Student: The target is a thioredoxin family protein from Bacillaceae: MSKSILKFSRVGCNPCKVMSNFLQDKGVDYKELDVEEDAQLAVQYGIGGVPTLLLVDENNDVLDRVVGFNPSDIEELISKQ

The starting nanobody, numbered sequentially, is: DVQLVESGGGLVQPGGSLRLSCAASESKVPFLTVAWYRQGPGEQRELVAVIFNDDGTIYADSVKGRFTISRDNAKNMVYLLMSNLRPEDTAVYYCNRGANNPWGQGTQVTVSS

Folding the sequences together gives this model.
């Protein structure tokens, strides 16, 4: 079954841009979510700050979570996709 | 996994103010995103305000400029300061952390002239 990568961001967040560049350089498909625009989802997933990267299954259950820009943790999350 | 308890509701006149409190049962709980919701008579529960772990805040359009969410980490408390209250703000107010935390009993706010 397919897994999806969600990225929670906020306008004006420089670490969010760094994470996006990192993901794009690796050719990773992800869905960008804005905590202001998608606030109910941010609360549902327990998003504590930005950026936050989630790996979710087809039922939207969280399989892995990376808070902040941490290349090693991000690569580990991607490897589980 | 953290029980949240709402308090501070009551009866106020239009234009009045109230401060709601959201207490966590455990004093050492890591700070997480906390949201206030409300449910008016015959309505679905709606999101009112969010405070994120990084202190970013979000408000529903209907309460922007009138409500302020804040937190006191030393007391492990989250507050909702409601000002310039209107009859349409009448509701049971709930705080919740998300992530499958159960809903508390809520605290009733009634705005009536």
């Amino acid at each position: 079954m397919s897994k999806s990568i969600l990225k929670f961001s906020r306008v004006g967040c420089n670490p969010c841009k760094v994470m996006s560049n990192f993901l794009q350089d690796k050719g990773v498909d992800y869905k960008e979510l804005d905590v202001e625009e998608d606030a109910q989802l941010a609360v549902q997933y327990g998003i504590g700050g930005v950026p936050t990267l989630l790996l979710v299954d087809e039922n939207n259950d969280v399989l892995d979570r990376v808070v902040g820009f941490n290349p090693s943790d991000i690569e580990e999350l991607i490897s589980k996709q | 996994d953290v029980q949240l308890v709402e308090s501070g509701g009551g009866l106020v006149q239009p234009g009045g103010s109230l401060r709601l409190s959201c207490a966590a049962s455990e004093s050492k709980v890591p700070f997480l995103t906390v949201a206030w919701y409300r449910q008016g008579p015959g309505e679905q529960r709606e999101l009112v305000a969010v405070i994120f772990n990084d202190d970013g805040t979000i408000y529903a359009d209907s309460v922007k400029g009138r409500f302020t969410i804040s937190r006191d980490n030393a007391k492990n408390m989250v507050y909702l300061l409601m000002s310039n209250l209107r009859p349409e703000d009448t509701a049971v107010y709930y705080c919740n952390r998300g992530a499958n935390n159960p809903w508390g009993q809520g605290t009733q706010v009634t705005v009536s002239s």

Tutor: Every structure and binding change here is a computed prediction of how a variant meets the target, not a measurement.

Student: What does glutamate in place of the binder's Phe52, in CDR2, do?

Tutor: The predicted effect is negative. Neither version has a reliable placement on the target, so contacts cannot explain it. The starting design remains the parent.

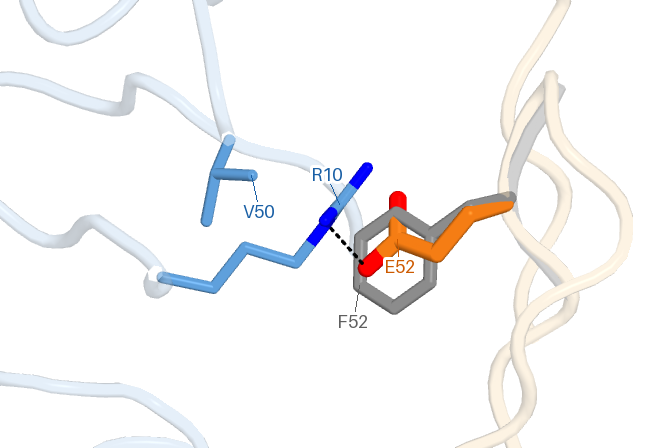
Glu52 (orange) and the overlaid old Phe52 (gray) in the new pose, with target Arg10 and Val50 (blue). Each close-up shows one of several predicted models, with close polar atoms joined by dashes; the text goes by what most predictions agree on, which may be fewer bonds.

Student: And lysine in place of the binder's Val50, also in CDR2?

Tutor: That is predicted to be negative too. It adds length and charge, but with the placement still uncertain, the cause is unclear.

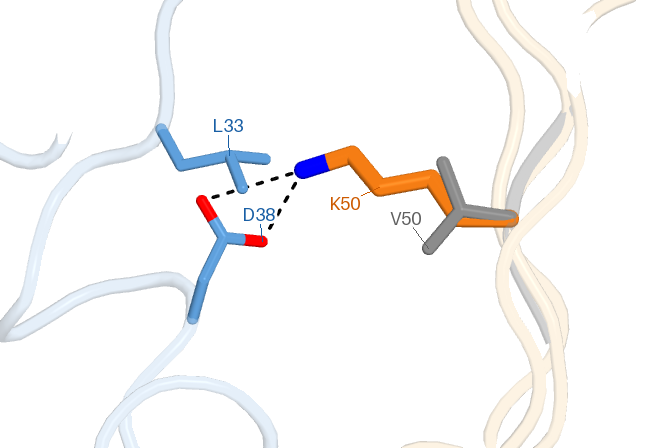
Lysine in place of Val50, old binder overlaid on the new pose, with target Leu33 and Asp38.

Student: What about histidine in place of Ala99, in CDR3?

Tutor: The predicted effect is neutral. There are still no dependable contacts to compare, and the parent stays.

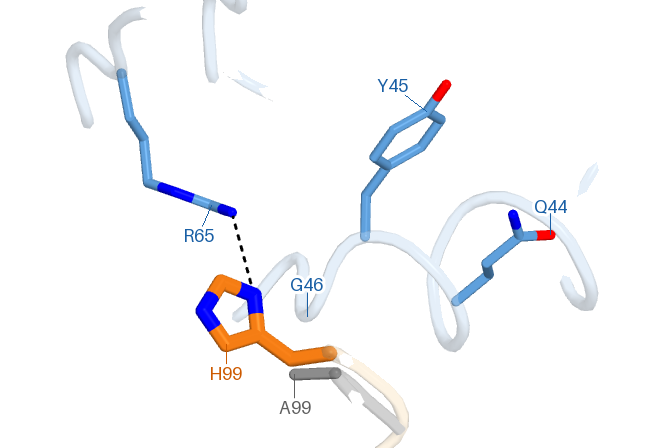
Histidine in place of Ala99, with target Gln44, Tyr45, Gly46 and Arg65.

Student: Valine in place of Ile58, in CDR2?

Tutor: Here the predicted effect is positive. A defined binding arrangement emerges, with Val58 against the target's Glu36 and Ala39. Being one carbon smaller may let it sit closer to the helix. This becomes the parent.

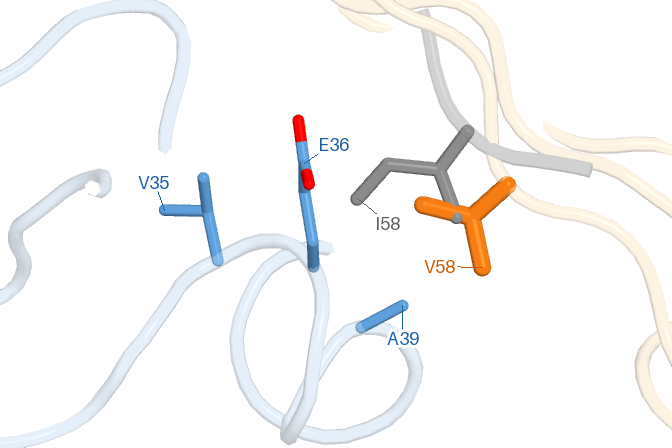
Valine in place of Ile58, with target Val35, Glu36 and Ala39.

Student: Leucine in place of Val50, with serine in place of Phe52?

Tutor: The pair has a strongly negative predicted effect. In the parent, the binder's Val50 rests on target Val43, and Phe52 covers target Val35 and Ala42. The variant has no reliable placement. Serine may leave that hydrophobic patch uncovered, or leucine may crowd it.

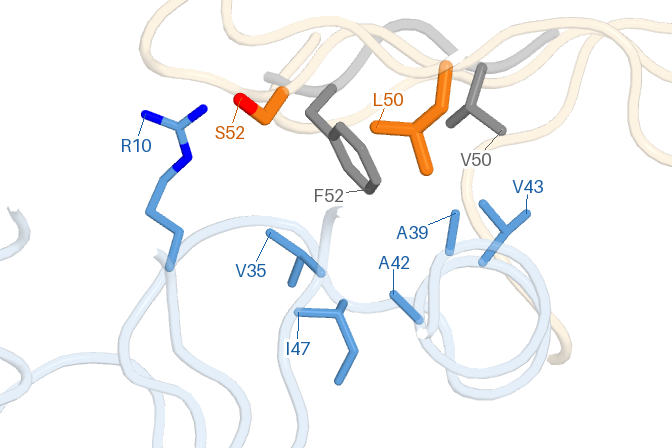
Leucine and serine in place of Val50 and Phe52, with target Arg10, Val35, Ala39, Ala42, Val43 and Ile47.

Student: How does alanine in place of Asn53, in CDR2, fare?

Tutor: Its predicted effect is positive. Like asparagine, alanine lies against target Gly48 and makes a backbone hydrogen bond to it. The binder's Asp54 gains its own backbone bond to Gly48 and contact with target Gly49, although the binder's Ala99 loses one to target Gln44. A smaller side chain may let CDR2 settle against this glycine loop. This is the new parent.

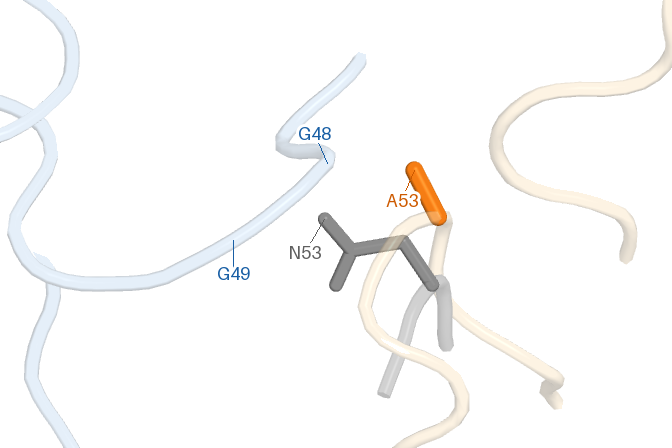
Alanine in place of Asn53, with target Gly48 and Gly49.

Student: Next door, asparagine in place of Asp54?

Tutor: The prediction is strongly negative. Asp54 forms a salt bridge with target Arg10 besides its glycine contacts, whereas the variant has no settled position. Asparagine is similar in shape but neutral, suggesting that the charge matters.

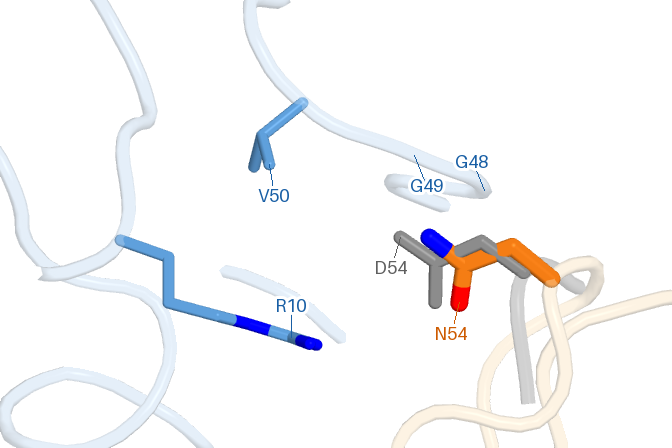
Asparagine in place of Asp54, with target Arg10, Gly48, Gly49 and Val50.

Student: Leucine in place of both Ala53 and, in CDR3, Gly98?

Tutor: Together they have a large negative predicted effect. Ala53 lies on target Gly48 and Gly98 grazes target Val43, but with two leucines the placement becomes uncertain. Added bulk at either site could be responsible.

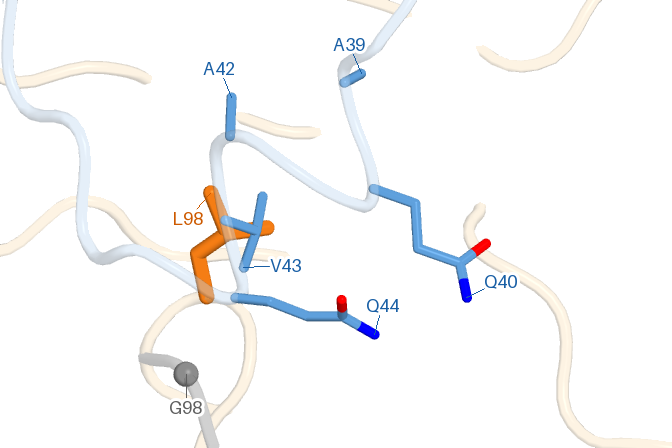
Leucine in place of Gly98, overlaid on the parent's pose, with target Ala39, Gln40, Ala42, Val43 and Gln44.

Student: And tyrosine in place of Gly98, alone?

Tutor: That has a negative predicted effect. The ring only brushes target Val43, Gln44 and Gly46, while the binder's Ala99 gains contact with Gln44. Those additions do not explain the decline; perhaps the loop needs glycine's flexibility.

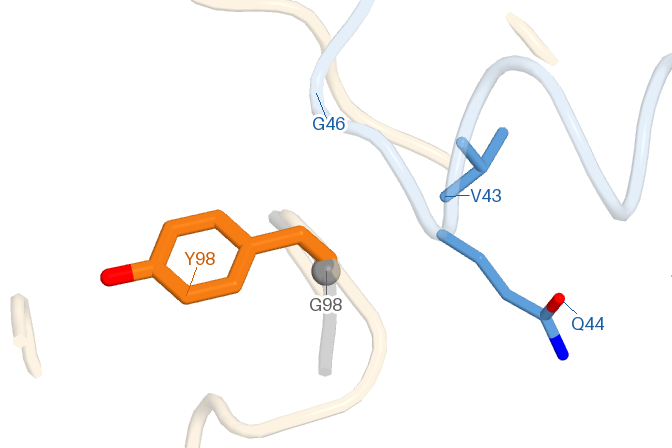
Tyrosine in place of Gly98, with target Val43, Gln44 and Gly46.

Student: Threonine in place of Phe52?

Tutor: The predicted effect is sharply negative. The ring's contact with target Val35 and Ala42 goes, and so does any dependable placement. As with glutamate and serine, a smaller, polar side chain probably cannot cover this patch.

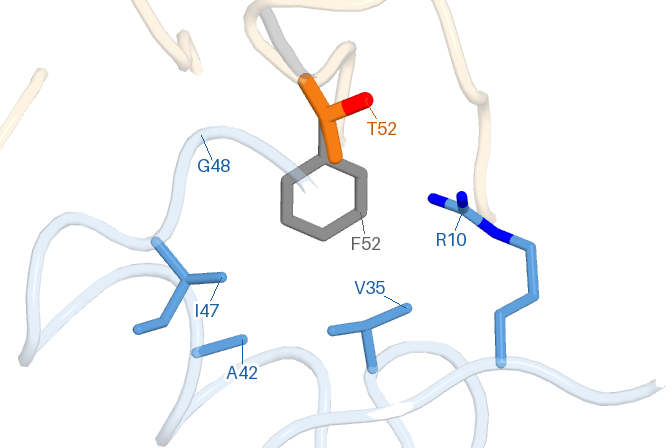
Threonine in place of Phe52, overlaid on the parent's pose, with target Arg10, Val35, Ala42, Ile47 and Gly48.

Student: Tyrosine in place of both Val50 and Ala53?

Tutor: This design comes out strongly negative in the prediction. The small parent residues fit against target Val43 and Gly48, while the variant finds no clear position. Either ring might hold the surfaces apart.

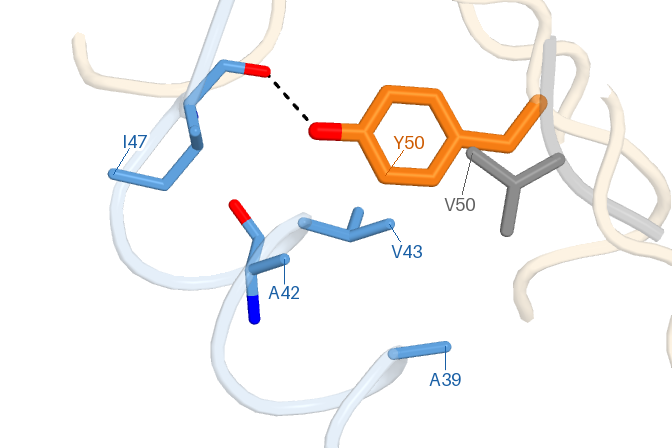
Tyrosine in place of Val50, with target Ala39, Ala42, Val43 and Ile47.

Student: Leucine in place of Asp54, with tryptophan in place of Val58?

Tutor: A large negative effect is predicted, and the placement is no longer reliable. Leucine cannot form the salt bridge to target Arg10, and tryptophan may be too big where valine meets target Glu36 and Ala39. Their shares cannot be separated.

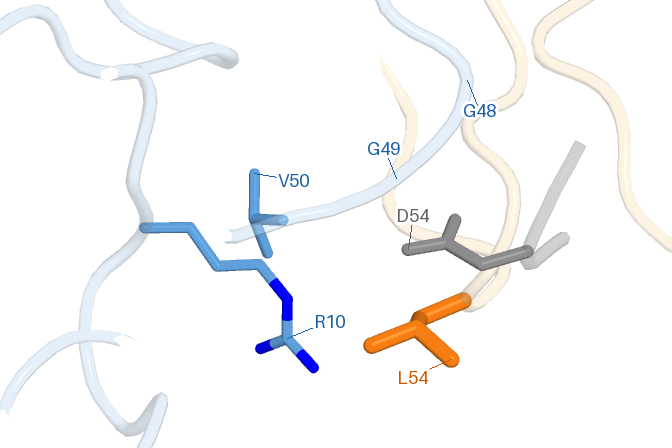
Leucine in place of Asp54, with target Arg10, Gly48, Gly49 and Val50.

Student: Asparagine in place of both Thr33, in CDR1, and Gly56, in CDR2?

Tutor: The predicted effect is negative. Asn33 keeps threonine's hydrogen bond to the backbone of target Ile47 and adds contact with target Val43. Asn56 skims target Arg10, as glycine does, and also Val35. The contacts leave the result unexplained.

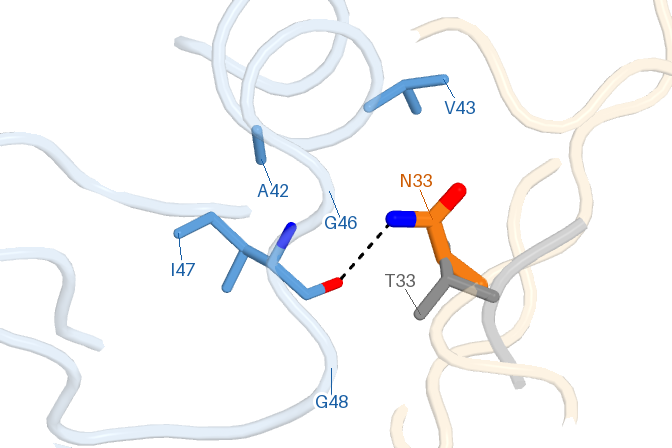
Asparagine in place of Thr33, with target Ala42, Val43, Gly46, Ile47 and Gly48.

Student: In CDR3, glutamine in place of Ala99 and serine in place of Asn101?

Tutor: Their predicted effect is positive. Where alanine only grazes target Gln44, Gln99 makes a backbone hydrogen bond to it and lies along target Tyr45 and Gly46. Position 101 has no lasting contact either way. Glutamine's longer reach is a plausible cause, though serine could help indirectly. Both pass into the new parent.

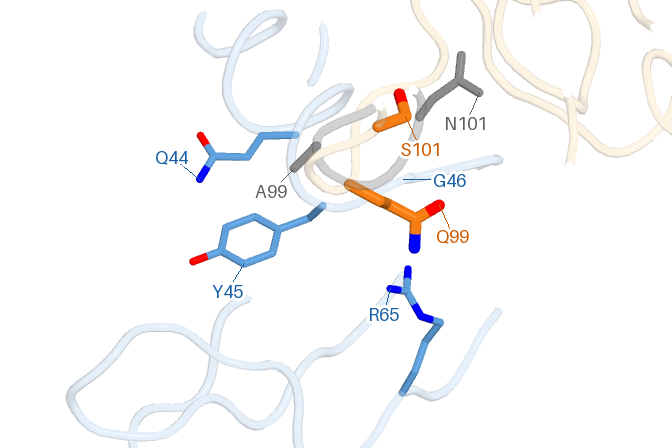
Glutamine and serine in place of Ala99 and Asn101, with target Gln44, Tyr45, Gly46 and Arg65.

Student: Leucine in place of Ala53, with glutamate in place of Gly56?

Tutor: The prediction is negative. Leu53 keeps alanine's backbone bond and contact with target Gly48, and Glu56 presses against target Arg10, which glycine only skims. However, the binder's Asp54 loses contact with target Gly49, so either larger side chain may shift CDR2.

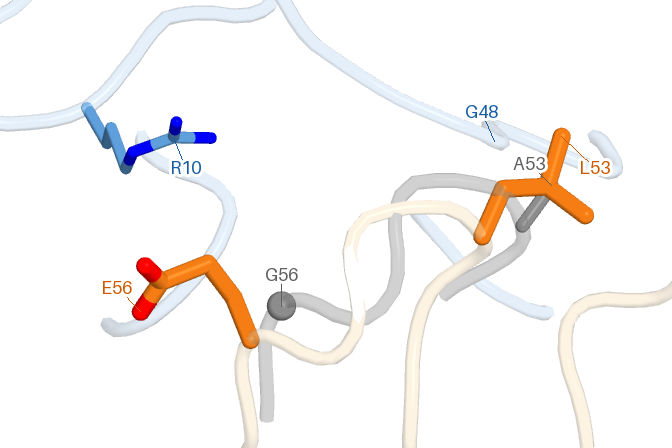
Leucine and glutamate in place of Ala53 and Gly56, with target Arg10 and Gly48.

Student: Alanine in place of Thr33, with lysine in place of Gln99?

Tutor: The predicted effect is strongly negative. Ala33 lacks the hydroxyl to bond with target Ile47's backbone. Lys99 gives up glutamine's backbone bond and close fit, just brushing target Val43, Gln44 and Val62. The binder's Asp54 also loses its hold on target Gly48 and Gly49. Either substitution could drive this loosening.

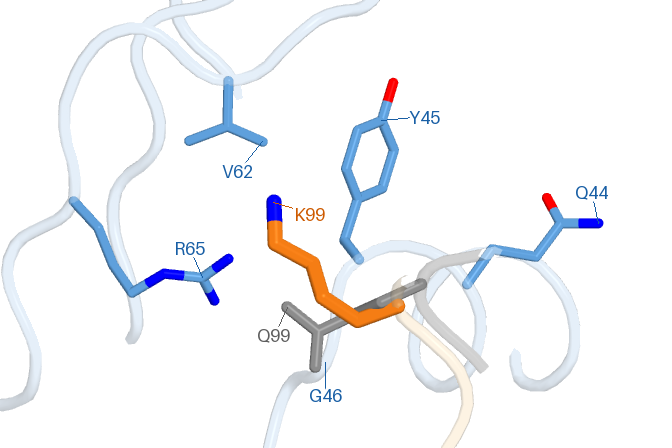
Lysine in place of Gln99, with target Gln44, Tyr45, Gly46, Val62 and Arg65.

Student: Which design is best overall?

Tutor: The one carrying Ala53, Val58, Gln99 and Ser101. Its predicted binding is far better than the start's, with moderate confidence in the interface. Its sequence is: DVQLVESGGGLVQPGGSLRLSCAASESKVPFLTVAWYRQGPGEQRELVAVIFADDGTVYADSVKGRFTISRDNAKNMVYLLMSNLRPEDTAVYYCNRGQNSPWGQGTQVTVSS

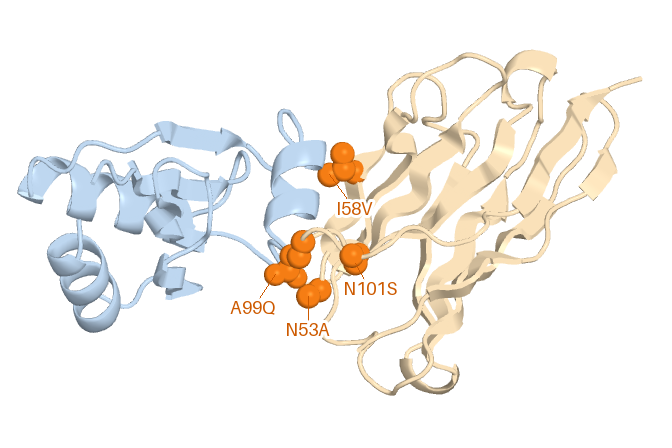
The final complex, target pale blue and binder pale orange, with the changed side chains as orange spheres.

Student: What does this target want from a binder?

Tutor: The predictions favor hydrophobic cover around its helix: the binder's Phe52 ring over Val35 and Ala42, compact Ala35 and Val50 on Val43, and Leu47 and Val58 on Ala39.

Along the target's Gln44 to Gly49, they favor hydrogen bonds to the backbone, made by the binder's Thr33 side chain and the backbones of small Ala53, Asp54 and long, neutral Gln99. Aspartate is preferred at 54, though its salt bridge to target Arg10 is not evident in the final model.

They disfavor polar replacements for Phe52 and losing Asp54's charge. Designs enlarging binder positions 50, 53, 56, 58 or 98 also fare worse, though most of that evidence comes from paired substitutions.